# Side-chain replacements in a minibinder for an LRAT domain protein

The target was an LRAT domain-containing protein from Parasitiformes.

Target sequence: MPQQQQHSPDAVLRYGLGSFVPACDLRPAPGDLIEIDRTLYAHWALYVGQGNVVHVVGRHEEDIPTDYAYVHLSKLTDVAGCSGVRVNNKEVRAKERNLAPSSAAETLERACAMLDREVEFNFLTRNGEYYATQWKFGVGWSDQVSSTLTAFPPLPRSPG

Starting binder: LEEQIRVARALARAARQLIDEMRDEYEYFRRHGPREEPASVVVDVFSAFGFPLDLPPPAMGRAMERSIERLEDLEEIYLYYLRLFEEAYRALQ

Predicted structure:
């Protein structure tokens, strides 16, 4: 997994995270952040109850918009498709940044206030993870770049 | 396999966009010194790499240069996987 900060058994030990499971098996609580494994990257969403998530996508619900990105309400099972999902509230990473989570109610209020709004997007910086952390912690960030650089060994050099 | 090619290409393009914007900001910085308010790309990229925004000018320049270098490494990773997937796709045709 190129974006993984955690591998399957090491993820449990290092970050206290569960395994990725099918969306139908996940039992999140409102205010939980959902990590959706897309192989080369993760897609992130906020669970708001009743099988629904708030997340950032393009005009056609694509994870990686090329032009415009919007805050959108979707069914978790539709978003996940065949991808594995897990709850990842980023507790270790938040503590490293001296951040504490907001209440579930405040988190949902922030996210819902942005529904259907256009937002700035860059896959590596202001991505879905950035907005999810902004909703939950009041400060947006993404570990996508550092996770990718950490997960991949040095690349082979091109033949000269 | 077609989906992996599309994703890798999009990821590489996202990295290239950040590189280009950061290089523009670095050139502005070299000519004029720091802006009164940092450009949003500088804020976002520095946050991604853990650099503070209140650096003295020499350290600010070094942080911008380092950020560009790390983004170039990232672009190379995605381009490597793009080439790998494209070669696999051709082999299946």
């Amino acid at each position: 997994m190129p974006q993984q900060q955690q591998h399957s058994p090491d993820a449990v030990l290092r970050y206290g995270l569960g395994s990725f499971v099918p969306a139908c098996d996940l039992r999140p609580a409102p205010g939980d952040l959902i990590e959706i494994d897309r192989t080369l990257y993760a897609h992130w969403a906020l669970y708001v109850g009743q099988g629904n998530v708030v997340h950032v996508v393009g005009r056609h619900e694509e994870d990686i918009p090329t032009d415009y990105a919007y805050v959108h309400l979707s069914k978790l099972t539709d978003v996940a498709g065949c991808s594995g999902v897990r709850v990842n509230n980023k507790e270790v990473r938040a503590k490293e940044r001296n951040l504490a989570p907001s209440s579930a109610a405040e988190t949902l209020e922030r996210a819902c206030a942005m529904l259907d709004r256009e937002v700035e997007f860059n896959f590596l910086t202001r991505n879905g993870e950035y907005y999810a952390t902004q909703w939950k912690f009041g400060v947006g960030w993404s570990d996508q770049v550092s996770s990718t650089l950490t997960a991949f060994p040095p690349l082979p050099r091109s033949p000269g | 396999l077609e989906e992996q090619i599309r994703v890798a290409r999009a990821l590489a393009r996202a990295a290239r966009q950040l590189i280009d914007e950061m290089r523009d900001e670095y050139e502005y910085f070299r000519r004029h010194g720091p802006r009164e308010e940092p450009a949003s790309v500088v804020v976002d990229v520095f946050s991604a790499f853990g650099f503070p925004l209140d650096l003295p000018p020499p350290a600010m320049g070094r942080a911008m240069e380092r950020s560009i270098e790390r983004l170039e490494d990232l672009e190379e990773i995605y381009l490597y996987y793009l080439r790998l997937f494209e070669e696999a796709y051709r082999a299946l045709q």

All structures and binding effects described here were computed with a model rather than measured.

## Asp44→Lys

The starting design served as the first template. Its Asp44, on helix 2, lay against the target's Thr125 and formed a salt bridge with Arg126. What Asp44→Lys did, basically, was sharply reduce predicted binding.

The lysine kept Thr125 and found a salt bridge to the target's Glu120, but lost Arg126. A positive charge probably sat poorly beside that arginine, and the new pairing did not compensate.

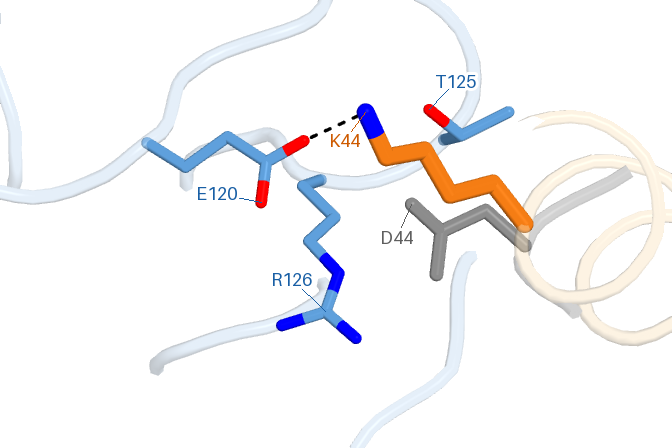
Asp44→Lys, with the old side chain in gray, the new one in orange, and target residues Glu120, Thr125 and Arg126 in blue. Dashes in these pictures mark polar contacts in a single prediction; the discussion ignores those that don't recur across predictions.

## Ala15→Tyr and Ser47→Glu

Ala15 on helix 1 grazed the target's Leu124, while Ser47 on helix 2 only just reached its Arg97, Gly140 and Trp141. The predicted effect of Ala15→Tyr with Ser47→Glu was neutral, so the template stayed.

The tyrosine met the target's Phe123 and Leu124, and the glutamate touched Thr125 and paired with Arg126. However, the binder shifted and its Val7 and Leu11 left the target's Leu40, so gains and losses may have cancelled.

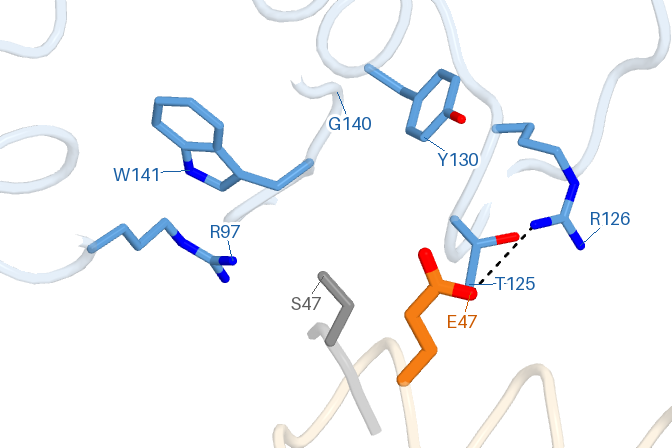
Ser47→Glu, with target residues including Arg97, Thr125 and Arg126.

## Leu18→Phe and Asp73→Pro

Leu18 on helix 1 rested on the target's Asn122, Leu124 and Thr125, and Asp73 on helix 3 brushed its Leu149. Modelled binding for the mutant carrying Leu18→Phe and Asp73→Pro seemed weaker than for the template.

The phenylalanine lost Asn122, and the proline made no lasting contact. Proline lacks the backbone NH that a helix uses for hydrogen bonding, which makes it a suspect, but either replacement could have been responsible.

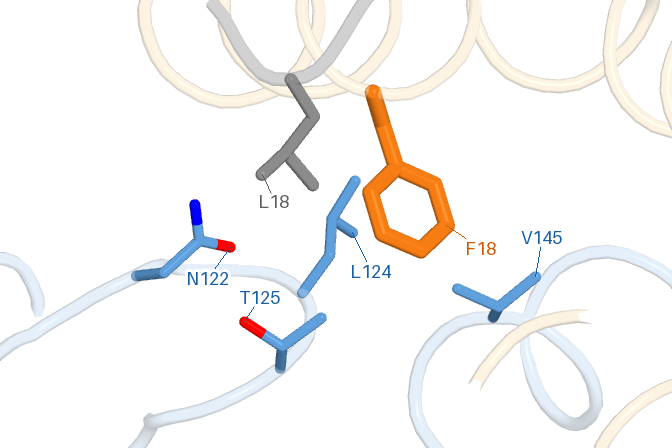
Leu18→Phe beside the target's Asn122, Leu124, Thr125 and Val145.

## Ala14→Met and Tyr80→Val

This mutant combined Ala14→Met on helix 1, where alanine touched the target's Leu124, with Tyr80→Val on helix 3, where tyrosine touched its Leu155. The computed verdict was that the pair destabilized binding.

Methionine contacted the target's Ile64 and Phe123 instead of Leu124, while valine still reached Leu155. The binder's Tyr78 also lost its hydrogen bond to the target's Thr148. The long methionine may have fitted awkwardly, though its effect could not be separated from the valine's.

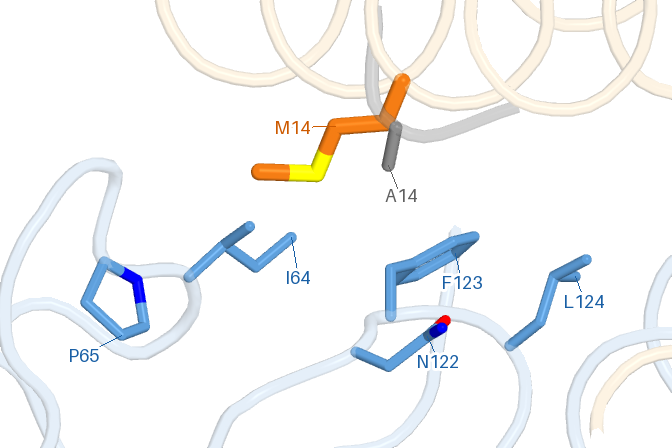
Ala14→Met, with target residues including Ile64, Phe123 and Leu124.

## Ala14→Ile

Here the same alanine, next to the target's Leu124, was replaced alone. Ala14→Ile basically left predicted binding as it was, and was not kept.

Isoleucine held on to Leu124 without adding partners, and the binder's Val7 and Leu11 came away from the target's Leu40. The extra bulk was apparently tolerated but bought nothing.

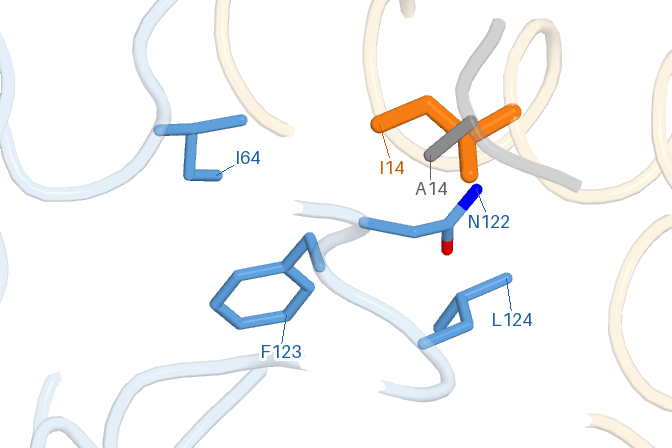
Ala14→Ile among the target's Ile64, Asn122, Phe123 and Leu124.

## Ala10→Leu

Ala10 on helix 1 made only glancing contact with the target's Ile64. The effect of Ala10→Leu on computed binding was neutral, and the alanine stayed.

Leucine did settle against Ile64, but one closer hydrophobic contact with this loop was probably too little to matter.

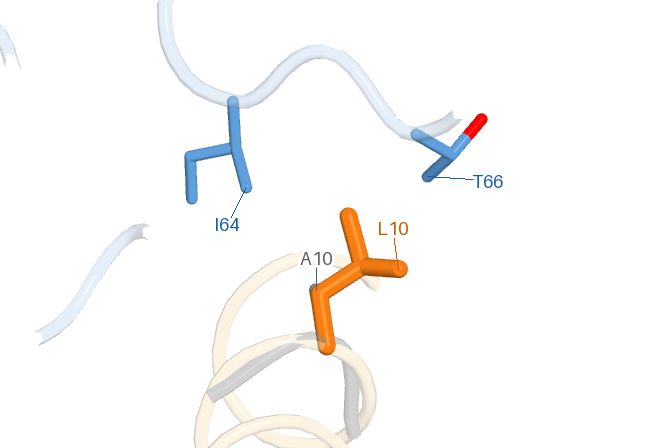
Ala10→Leu near the target's Ile64 and Thr66.

## Ser47→Asp

The template's Ser47 still sat at the fringe of the target's Arg97, Gly140 and Trp141. Predicted binding for the Ser47→Asp mutant seemed stronger, and it became the new template.

Aspartate formed a salt bridge with Arg97, and the binder's Phe49 picked up the target's Leu149. The longer glutamate, tried alongside Ala15→Tyr, had paired with Arg126 instead, which suggests that reach mattered as well as charge.

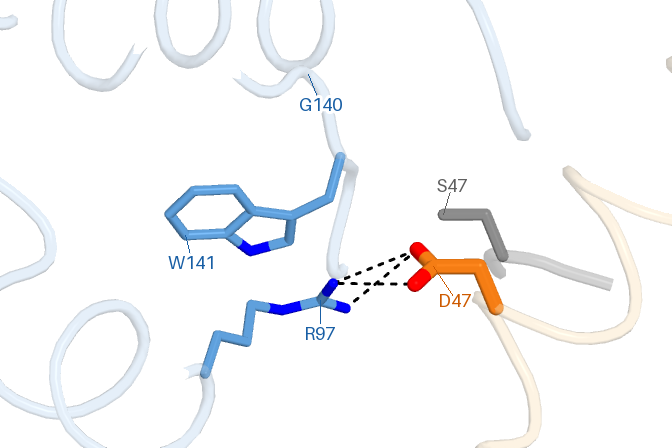
Ser47→Asp with the target's Arg97, Gly140 and Trp141.

## Ala8→Val and Leu11→Phe

On helix 1, Ala8 skimmed the target's Leu40, and Leu11 lay against its Leu40 and Phe123. For Ala8→Val with Leu11→Phe, the verdict was a large predicted stabilization of binding. Both were carried forward.

Valine reached the target's Phe152, and phenylalanine spanned Phe123, Leu124 and Gln144. Nearby, the binder's Ala14 gained contact with the target's Phe123 and a backbone hydrogen bond to Asn122. The larger hydrophobic side chains probably filled this mostly nonpolar surface better, although neither was tested alone.

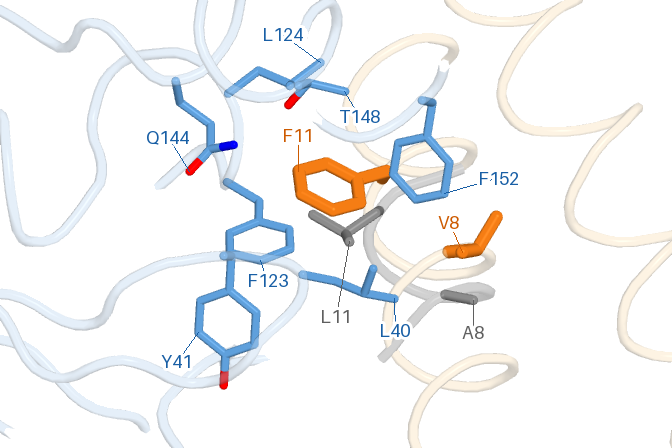
Leu11→Phe and Ala8→Val, with target residues including Leu40, Phe123, Leu124, Gln144 and Phe152.

## Gln17→Ser

Gln17 on helix 1 hardly reached the target's Asn122. What Gln17→Ser did, in the model, was leave binding about the same, so it was not adopted.

Serine was just as marginal a partner for Asn122, suggesting that this side chain contributed little.

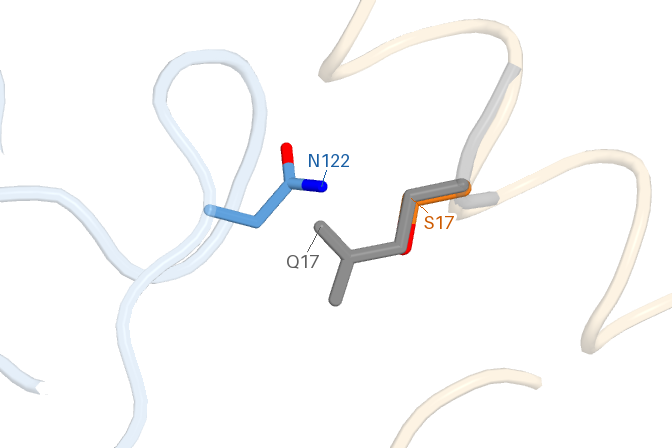
Gln17→Ser next to the target's Asn122.

## Ala14→Ile and Tyr81→Met

The binder's Ala14 now nestled against the target's Phe123 and Leu124, with its backbone bonded to Asn122. Tyr81 on helix 3 leaned on the target's Phe152 and hydrogen-bonded to the backbone of Pro153. The predicted effect of Ala14→Ile with Tyr81→Met was strongly negative.

Both hydrogen bonds disappeared, leaving isoleucine with only Leu124 and methionine with only Phe152. The earlier neutral result for Ala14→Ile might point to the lost tyrosine. But helix 1 had since gained contacts and may have had less room for isoleucine, so the blame remained uncertain.

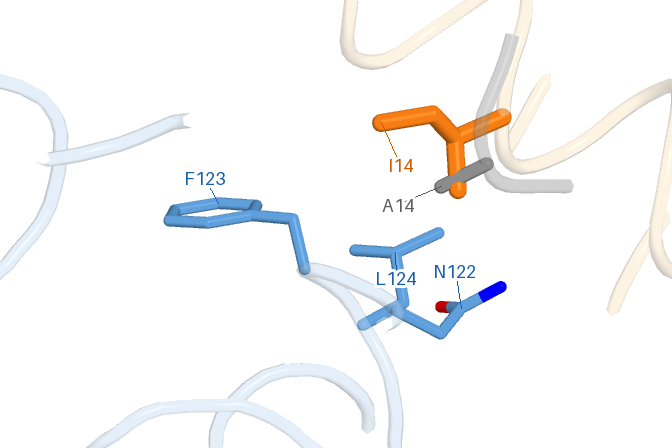
Ala14→Ile against the target's Asn122, Phe123 and Leu124.

## Asp47→Leu

The template's Asp47 held the salt bridge to the target's Arg97. Computed binding strength for the Asp47→Leu mutant seemed lower, and the aspartate stayed.

Leucine only grazed the target's Arg97 and Gly140. It has a similar branched shape but no charge, supporting the idea that the salt bridge was what made aspartate useful.

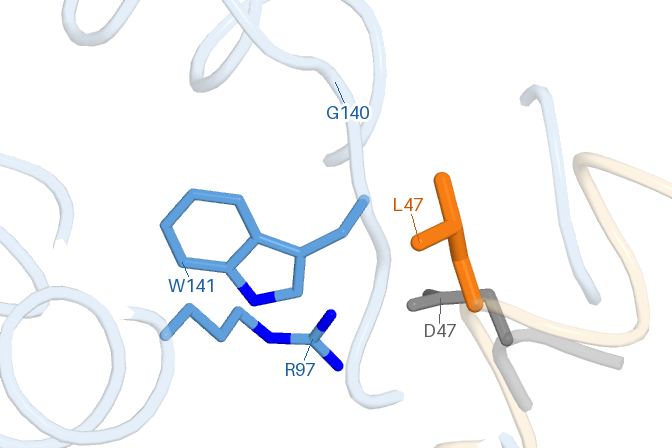
Asp47→Leu beside the target's Arg97, Gly140 and Trp141.

## Ile77→Met and Tyr78→Phe

On helix 3, Ile77 touched the target's Phe152, and Tyr78 lay on its Leu124 and Thr148. The model judged Ile77→Met with Tyr78→Phe stabilizing for binding, and both joined the template.

The old partners remained, while methionine added the target's Leu155 and phenylalanine added Phe152. Tyr78 no longer had its original hydrogen bond to Thr148 in the preceding template, so dropping the hydroxyl probably cost little. Broader nonpolar contact could explain the pair's gain.

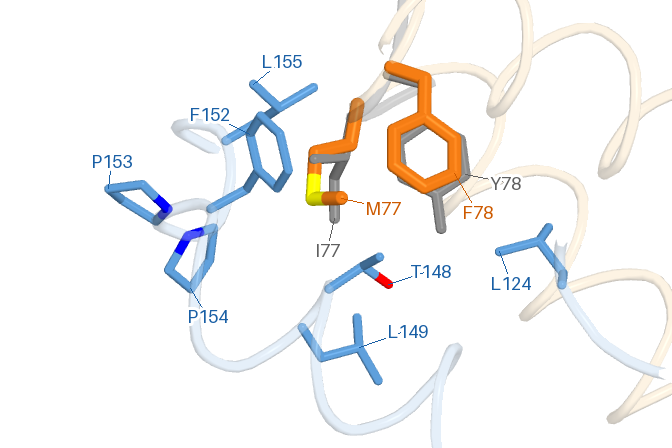
Tyr78→Phe and Ile77→Met, with target residues including Leu124, Thr148, Phe152 and Leu155.

## Met77→Gln and Tyr80→Val

The binder's Met77 covered the target's Phe152 and Leu155, sharing the latter with Tyr80 on the same helix. Met77→Gln with Tyr80→Val basically left predicted binding unchanged, and neither was kept.

Glutamine traded packing for a hydrogen bond to the Phe152 backbone, and valine scarcely reached Leu155. The binder's Phe11 and Tyr81 picked up those two target residues, respectively, perhaps making up the difference.

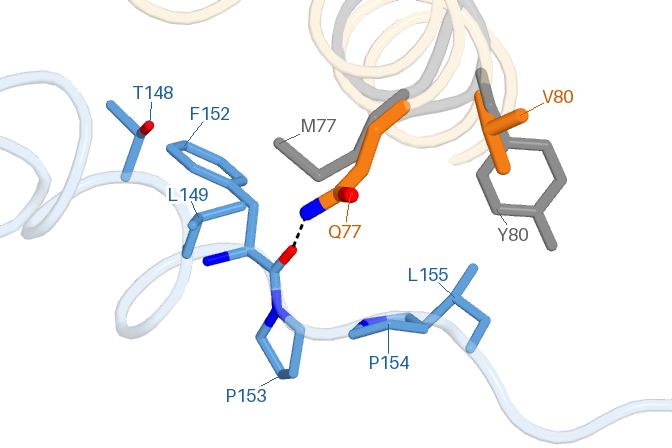
Met77→Gln and Tyr80→Val, with target residues including Phe152 and Leu155.

## Gln17→Leu and Asp44→Glu

The binder's Gln17 brushed the target's Phe121 and Asn122, while Asp44 on helix 2 still engaged the target's Thr125 and Arg126. The modelled effect of Gln17→Leu with Asp44→Glu was neutral, leaving the template in place.

Leucine remained peripheral, and glutamate reproduced the aspartate's contacts, salt bridge included. Set beside the lysine result, this suggests that charge mattered more than length at position 44.

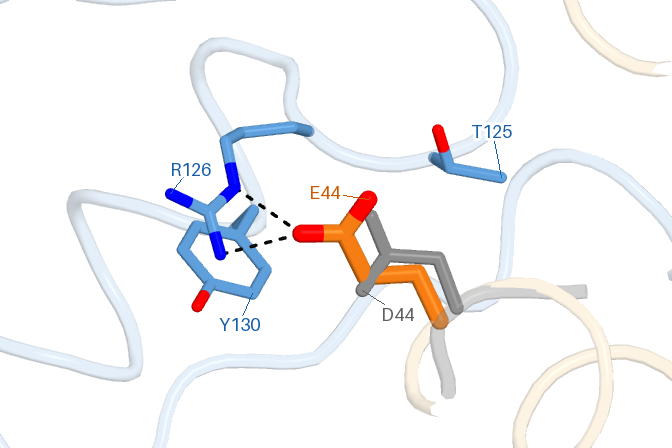
Asp44→Glu with the target's Thr125, Arg126 and Tyr130.

## Phe11→Tyr and Met77→Thr

The binder's Phe11 contacted the target's Phe123, Leu124, Gln144 and Thr148, and Met77 on helix 3 lay across the target's Phe152 and Leu155. With Phe11→Tyr and Met77→Thr, predicted binding seemed level with the template, which was retained.

Tyrosine added hydrogen bonds to the target's Gln144 and Leu40 backbone, plus contact with Phe152, while threonine lost Leu155. The replacements may have offset each other, or the new bonds may only have repaid the cost of taking a hydroxyl out of water.

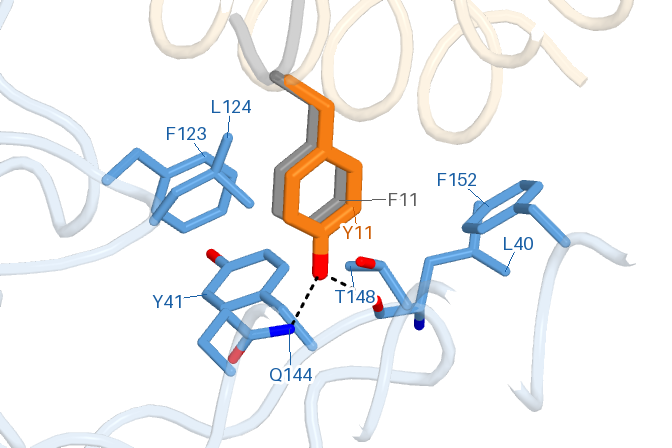
Phe11→Tyr, with target residues including Leu40, Phe123, Gln144 and Phe152.

## The final design

The best design carried Ala8→Val, Leu11→Phe, Ser47→Asp, Ile77→Met and Tyr78→Phe. It was predicted to bind far better than the starting design, with a confidently modelled interface.

Final binder: LEEQIRVVRAFARAARQLIDEMRDEYEYFRRHGPREEPASVVVDVFDAFGFPLDLPPPAMGRAMERSIERLEDLEEMFLYYLRLFEEAYRALQ

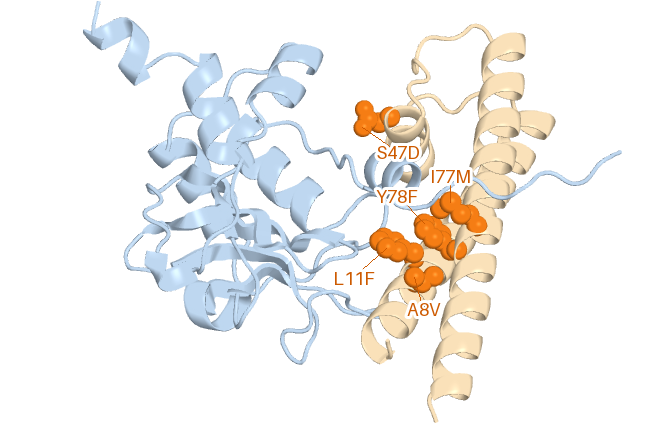
The final complex, with the target in pale blue, the binder in pale orange and the replaced side chains as orange spheres.

## What this target wants from a binder

The predictions favored broad hydrophobic coverage of the target's Leu40, Phe123, Leu124, Phe152 and Leu155. Helix 1 supplied Val7, Val8, an aromatic Phe11, a small Ala14 and Leu18. Helix 3 supplied Met77, Phe78 and Tyr81, the last also hydrogen-bonding to the target's backbone. On helix 2, the predictions favored two acids: aspartate or glutamate at 44 for the target's Arg126, and aspartate at 47 for its Arg97.

They argued against a positive charge at binder position 44 or an uncharged residue at 47. Paired replacements also cautioned against enlarging Ala14 while removing Tyr80 or Tyr81, and against combining a helix 3 proline with phenylalanine at 18. The replacements tried at 10 and 17 made little predicted difference.